# Side-chain swaps in a minibinder against a Mucilaginibacter yixingensis helix-turn-helix protein

Target, a helix-turn-helix protein from Mucilaginibacter yixingensis (possibly a single domain of it): MLYINVKMPIRKVYRKCAANLRRIRDERQFSIEALAVLSGVEESEIRSIESGVSDSYIESLIKLAETLNVDVCCLLIDPDCCSRW

Starting design, an 83-residue minibinder: SPRLRRKLESLYAQLIDVIDDVGPEVQDPALAAEIEALKAKYKQKMADIMQDYKDGKLSVFQAKSALEDAITDFLRDVEKAYQ

The predicted pose of the binder on its target:
Amino acid sequence: MLYINVKMPIRKVYRKCAANLRRIRDERQFSIEALAVLSGVEESEIRSIESGVSDSYIESLIKLAETLNVDVCCLLIDPDCCSRW
Amino acid sequence: SPRLRRKLESLYAQLIDVIDDVGPEVQDPALAAEIEALKAKYKQKMADIMQDYKDGKLSVFQAKSALEDAITDFLRDVEKAYQ
Repeated sequence: MLYINVKMPIRKVYRKCAANLRRIRDERQFSIEALAVLSGVEESEIRSIESGVSDSYIESLIKLAETLNVDVCCLLIDPDCCSRW
Repeated sequence: SPRLRRKLESLYAQLIDVIDDVGPEVQDPALAAEIEALKAKYKQKMADIMQDYKDGKLSVFQAKSALEDAITDFLRDVEKAYQ
């Protein structure tokens, strides 16, 4: 099984995605388990994303964003660019 | 609005950075070429969106939405190429 590797050992994107997912999930007060049930994304995949490991499908990021009611780009970029349009 | 224009320009710059992060680890020459073609395609699409905004053909909100759709489409196309 091939995964899209959003991995940036010296770049900002993978750290942004991990940090953004955790922050938004915490703001919505979802456990990882609850997010997994509601999104259909495996719990282990959510944990991998939040720890910065690049074993996730882009479809999974889209499902997580939909469940959290944010645009998928809000997982990928600086939060200041997602707020107050 | 100058504030909204600056936010749009920042969004565009960060999405270009996201595109640039895709593919450096790819070993297979055929897949690497496909990924580079996708990157070029979507960079051009985003540049065209920004030009349409500058030309007054799109509002700032229309351009934002188009850029968000473009990055989503790029990532889906990349995922498909890996399969």

The site spans helices and loops of the target. At one end, binder L4, K7, L8 and L11 of helix 1 and F61 and K64 of helix 3 surround the C-terminal target W85. Helix 1 continues past target I77, D78, K16 and R11. Helix 3 crosses a nonpolar patch comprising target I58, I62, V72 and C73, flanked by the acidic target E59 and D71.

All structures here are computed, so every effect on binding is a prediction and not a measurement. Each mutant is built on the running best, initially the starting design. Residues belong to the binder unless assigned to the target.

## L75F + E79R

On helix 3, L75 rests on target I58. E79 contacts target I4 and I58 and hydrogen-bonds to the backbone of target E59, close to that residue's negative charge. The binder bearing both swaps is predicted to engage the target less tightly than the running best does.

F75 adds target V72 and L76, and R79 forms salt bridges with target E59 and E66. However, the binder shifts, and E68 leaves target D71 and C73. The local gains may come at the expense of the overall fit.

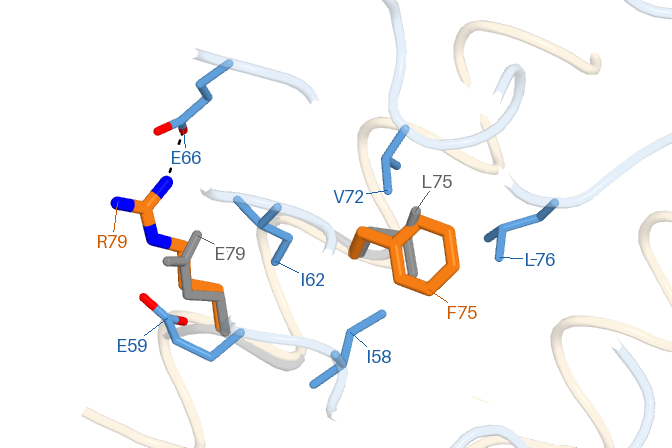
L75F + E79R near target I58, E59, E66 and V72, with the old binder laid onto the new pose (old side chains gray, new ones orange, target residues blue). The close-ups each come from a single predicted structure, whose polar contacts are dashed; the discussion ignores those that don't recur across predictions.

## L15K + E79M

L15 on helix 1 grazes target C73 and I77, while E79 holds the backbone of target E59. Set against the running best, this mutant shows inferior predicted binding.

K15 pairs with target D71, and M79 lies against target V6, I58 and E59 without a hydrogen bond. The binder moves, and K7 and Q14 also lose their bonds to the target backbone, which plausibly outweighs the new salt bridge.

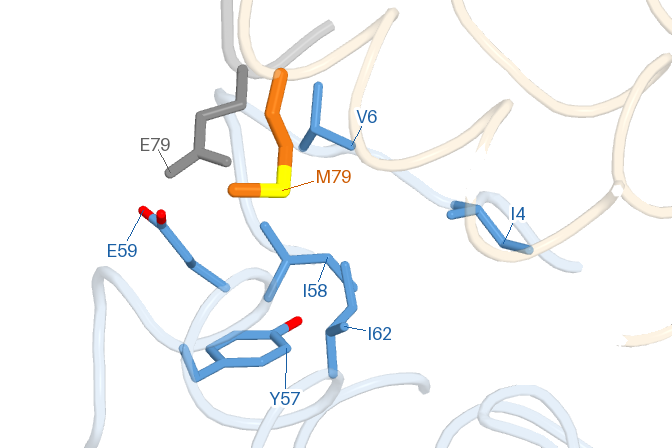
E79M among target V6, I58, E59 and their neighbours.

## T72W + L75I

On helix 3, T72 touches target V72 and L75 touches target I58. The computed verdict on this mutant is an impaired binder.

W72 spreads over target I58, L61, V72 and L76, and I75 meets target I58 and L76. The binder repositions, separating E68 from target D71 and R76 from target I62. The indole may be too bulky, although the branched I75 could also be responsible.

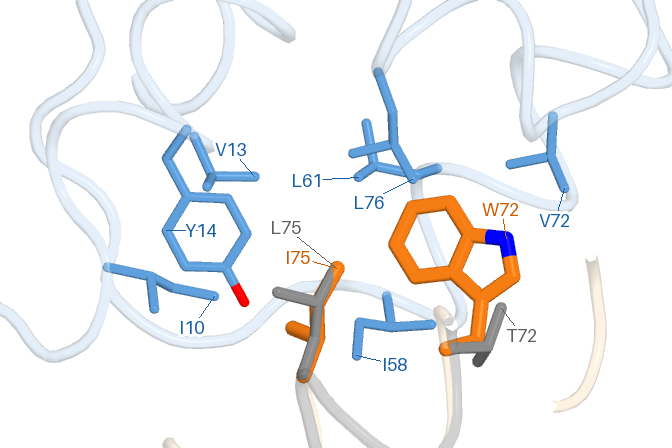
T72W + L75I near target I58, L61, V72 and L76, with the old binder laid onto the new pose.

## K64V + I71D

K64 lies against target W85, and I71, further along helix 3, only brushes target C73. With these swaps, the binder is predicted to engage the target far less tightly than the running best does.

No reliable arrangement of the complex emerges, so contacts cannot explain the loss. Removing lysine's long chain from the tryptophan and placing a charge at a nonpolar position are both plausible costs.

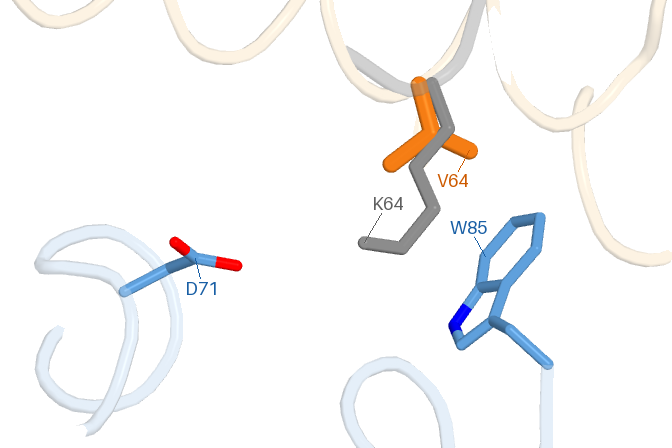
K64V beside target D71 and W85, with the mutant laid onto the earlier design's pose.

## S10F + R76K

S10 on helix 1 makes marginal contact with target C81, and R76 on helix 3 leans on target I62. When this mutant is set against the running best, its predicted binding is about the same.

F10 settles against target D78 and C81, and K76 retains target I62. Lysine probably substitutes adequately for arginine, while the added ring brings no evident benefit. Neither swap is kept.

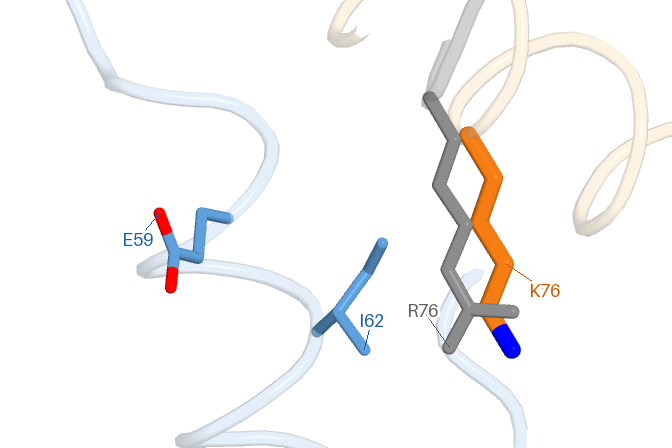
R76K beside target E59 and I62.

## R3Q + Q14E

On helix 1, R3 skims target R84. Q14 contacts target I77 and D78 and hydrogen-bonds to target K16 and the target D78 backbone. The predicted verdict is an equivalent binder, and the running best stands.

Q3 has no lasting partner. E14 forms a salt bridge with target K16 but gives up the backbone bond, suggesting a roughly even trade.

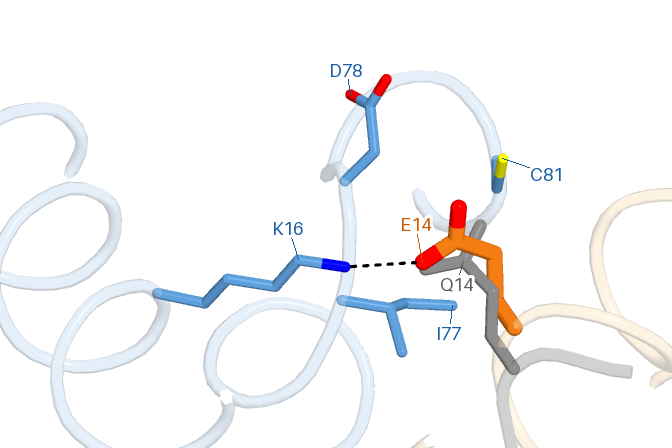
Q14E among target K16, I77, D78 and C81.

## E68Q + R76A

E68 on helix 3 sits against target C73 and the like-charged target D71, while R76 contacts target I62. The binder bearing these swaps is expected to engage the target about as tightly as the running best does, and is not carried forward.

Q68 retains only target C73, and A76 loses touch with the target. Relief of repulsion may offset the lost packing, or both effects may be small.

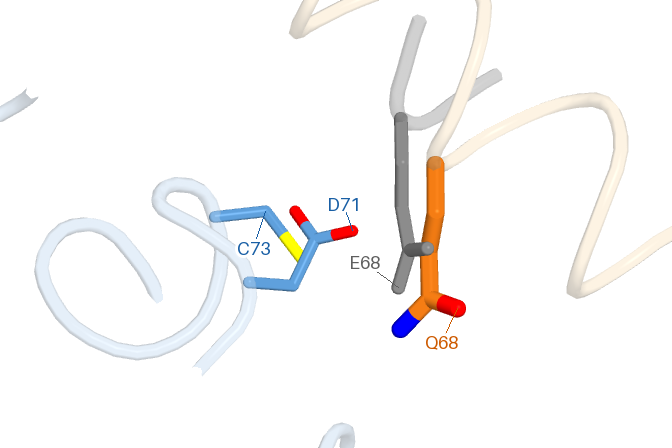
E68Q beside target D71 and C73.

## S10R + F61M

S10 lies at the fringe of target C81, and F61 on helix 3 helps enclose target W85. Compared with the running best, this mutant is essentially indistinguishable in modelled binding and is set aside.

R10 only grazes target D80 and C81, while M61 maintains the contact with target W85. A flexible nonpolar chain can apparently stand in for the aromatic ring.

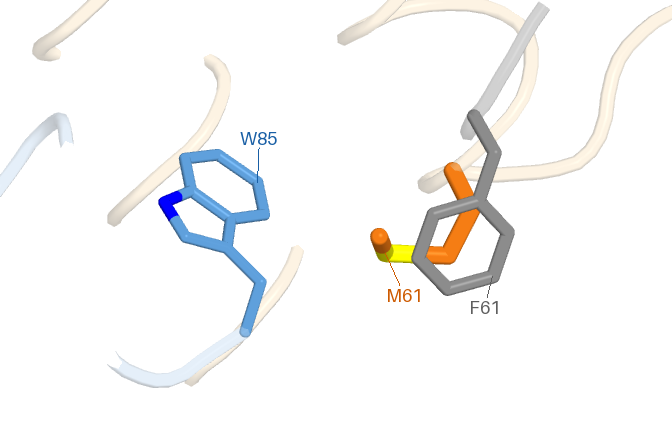
F61M beside target W85.

## K64I + E79R

K64 flanks target W85, and E79 contacts target I4, I58 and the target E59 backbone. For this mutant, the computed verdict is impaired binding.

R79 again forms a salt bridge with target E59, and again the binder shifts. I64 scarcely reaches target C81 and S83, and positions 4, 7 and 64 all lose their packing against target W85. Loosening this cluster probably costs more than the charge pair returns.

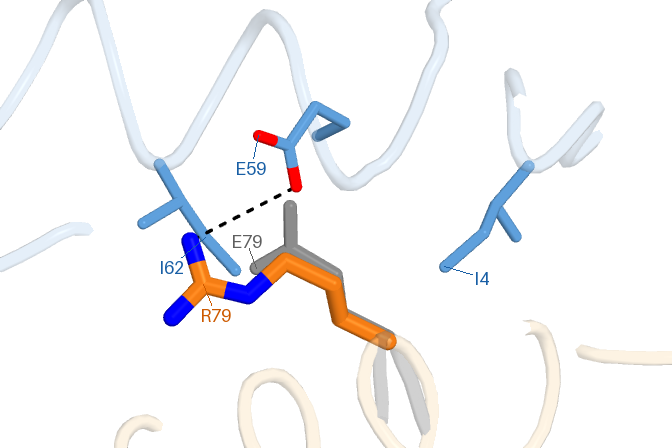
E79R near target I4, E59 and I62, with the old binder laid onto the new pose.

## D21Y + L75T

D21 on helix 1 contacts target R11, and L75 covers target I58. The binder carrying this pair is predicted to hold the target far less tightly than the running best does.

In a shifted pose, Y21 meets target P9 and Y14 and bonds to the target S56 backbone, while K7 loses its bond to target S83. T75 still touches target I58, but a small polar residue probably suits that surface poorly. The bulk of the tyrosine may also contribute.

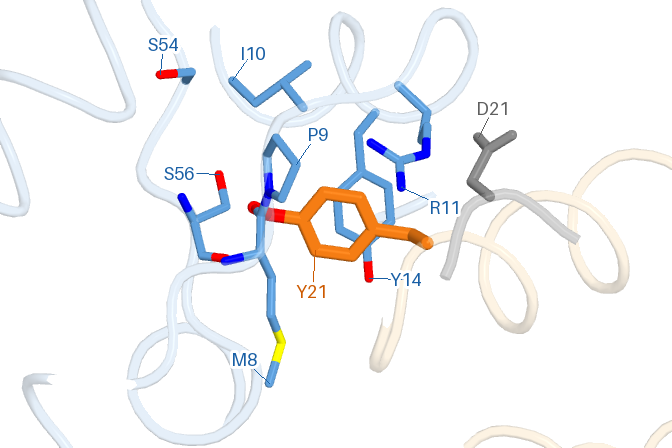
D21Y among target P9, R11, Y14, S56 and their neighbours.

## L75W + E79F

L75 and E79, a helical turn apart, both contact target I58. Against the running best, the predicted binding of this mutant is far inferior.

The binder cannot be placed with confidence, so its new contacts are unknown. Two large rings may crowd the same patch, and phenylalanine cannot reproduce the hydrogen bond of E79.

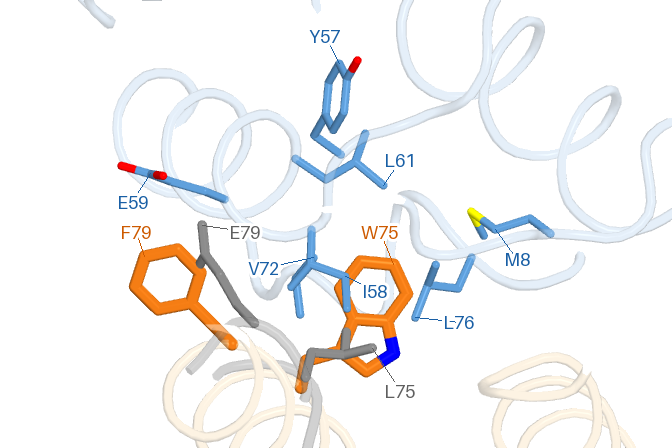
L75W + E79F with target Y57, I58, E59, V72 and L76.

## S10N + E68N

S10 lightly touches target C81, and E68 lies on target D71 and C73, placing acid beside acid. The predicted verdict is a greatly improved binder, which becomes the running best.

N68 keeps those contacts, removes the like-charge pairing and hydrogen-bonds to the backbone of target V72 and C73. N10 and Q14 now rest on target C81, and T72 reaches target I62. Because Q68 makes no such backbone bonds, the shorter reach of asparagine probably matters alongside its neutrality. The share due to each swap is not isolated.

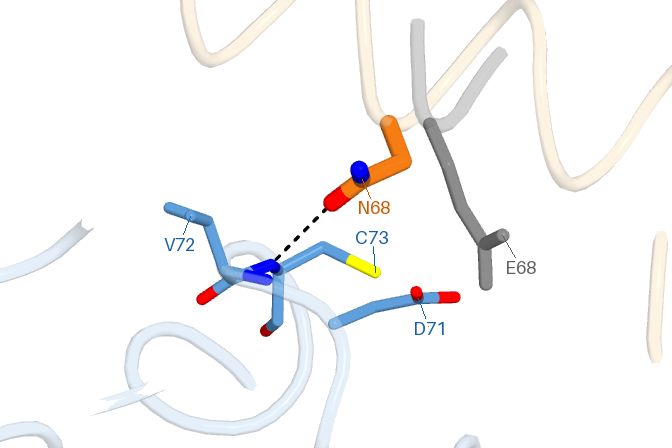
E68N beside target D71, V72 and C73.

## V18L + E25M

In the design carrying S10N + E68N, V18 on helix 1 just reaches target V13 and L76, and the loop residue E25 contacts target P9. The binder bearing the added swaps is predicted to engage the target more tightly than the running best does, and replaces it.

L18 fits against target V13 and L76, and E79 gains target I10, although N10 eases away from target C81. M25 has no consistent target contact. Leucine plausibly fills a nonpolar gap, but removing the charge at position 25 could also help.

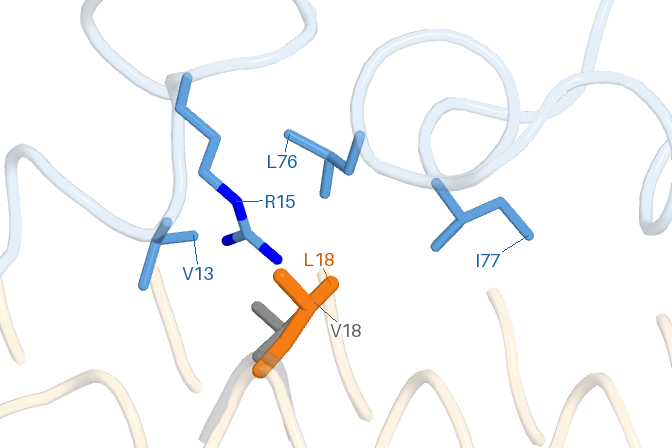
V18L among target V13, R15, L76 and I77.

## L18I + D21N

L18 contacts target V13 and L76, and D21 now forms salt bridges with target K12 and R15. Set against the running best, this mutant has comparable predicted binding and is not adopted.

I18 keeps the same nonpolar partners. N21 stays on target K12 without the salt bridges, while D17 pairs with target R15, which may compensate.

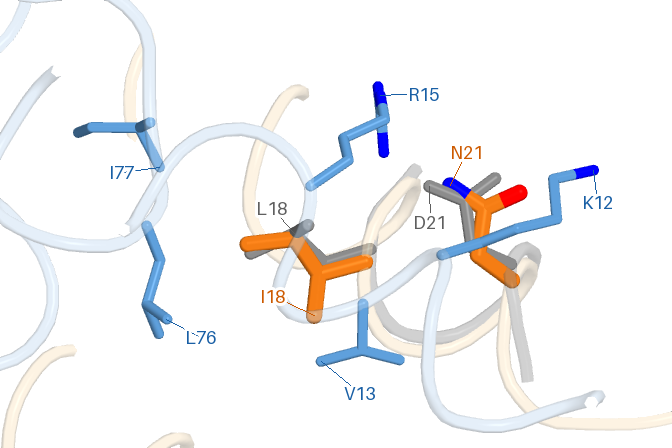
L18I + D21N near target K12, V13, R15 and L76.

## L4D + N10F

On helix 1, L4 rests on target W85 and N10 grazes target C81. The modelled verdict for this pair is an impaired binder.

D4 hardly reaches target W85, F10 finds no stable partner, and R3 and K7 lose their bonds to the backbone of target R84 and D80, respectively. Since F10 is tolerated in S10F + R76K, the likelier cause is a short acid replacing leucine beside the indole.

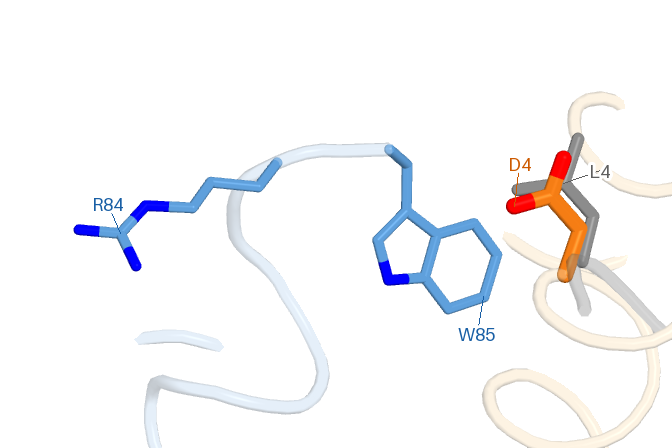
L4D beside target R84 and W85.

## N68D + E79W

N68 bonds to the backbone of target V72 and C73. E79 now contacts target I10, Y57 and I58 and hydrogen-bonds to target Y14 and the target I58 backbone. The binder bearing these swaps is expected to engage the target far less tightly than the running best does.

D68 preserves the backbone bonds but restores a negative charge beside target D71. W79 merely brushes target I58. Renewed repulsion and loss of the E79 network probably both contribute.

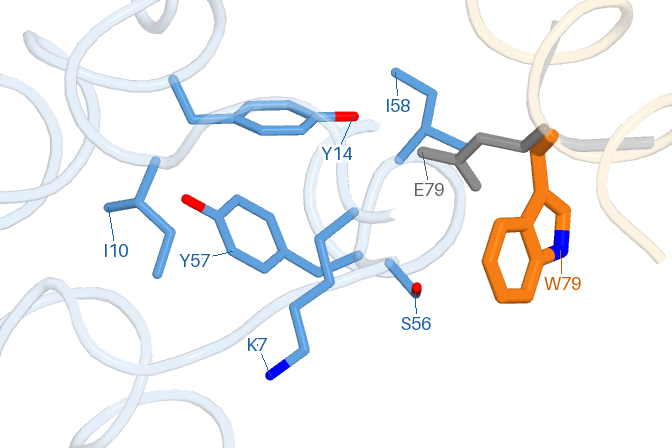
E79W among target I10, Y14, Y57, I58 and their neighbours.

## N68L + T72A

N68 lies against target D71 and C73 while holding the adjacent backbone, and T72 contacts target I58 and I62. Compared with the running best, this mutant has inferior computed binding.

L68 retains the packing but cannot form side-chain hydrogen bonds, and A72 nearly loses both partners. The result suggests that neutrality alone is insufficient at position 68, although the smaller residue at 72 may share the cost.

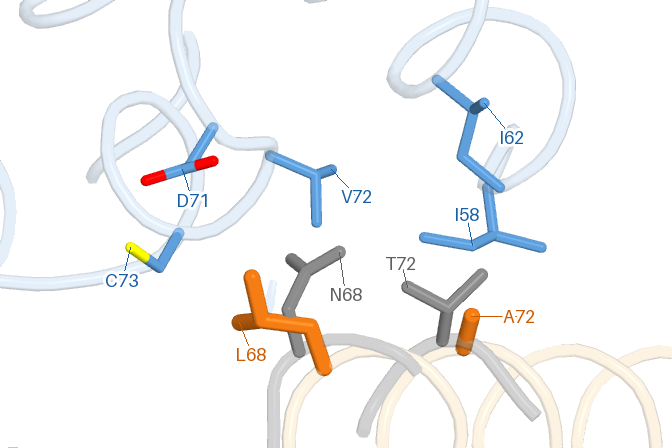
N68L + T72A near target I58, I62, D71, V72 and C73.

## The design carrying S10N + V18L + E25M + E68N

Sequence of the overall best design: SPRLRRKLENLYAQLIDLIDDVGPMVQDPALAAEIEALKAKYKQKMADIMQDYKDGKLSVFQAKSALNDAITDFLRDVEKAYQ

Its predicted binding is far better than that of the starting design, and its interface is modelled with confidence.

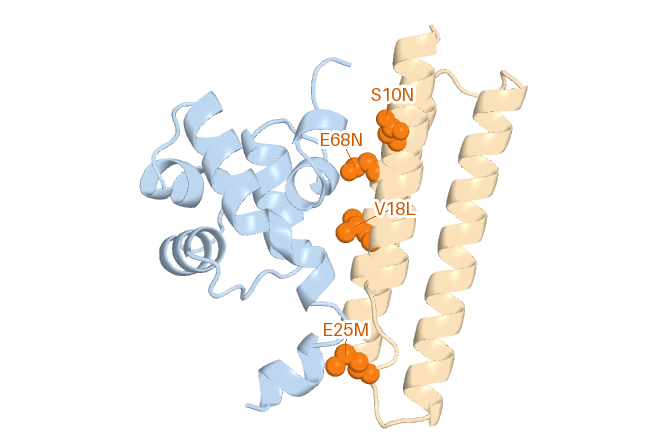
The final complex, with the target pale blue, the binder pale orange and the side chains from S10N + V18L + E25M + E68N as orange spheres.

## What the predictions favor

Because every mutant carries two swaps, preferences at single positions are inferences. Beside target D71, the predictions favor a short, neutral hydrogen-bonding side chain, N68, that reaches the backbone of target V72 and C73. They also favor leucine or isoleucine at position 18 against target V13 and L76, with an acid nearby for target K12 or R15.

Target W85 is best kept enclosed by L4, L8, phenylalanine or methionine at 61, and the long chains of K7 and K64. Further along helix 3, the favored set is T72 and L75 on target I58, with E79 bonding to target Y14 and the target I58 backbone. Positions 10 and 76 appear permissive, and position 14 accepts glutamine or glutamate.

The predictions disfavor acids at 4 and 68, and possibly at 71, as well as large rings at 72, 75 and 79. Every mutant replacing K64, T72, L75 or E79 fares worse, even when it gains salt bridges or nonpolar contacts. The favored changes are modest ones that improve local fit without displacing the binder.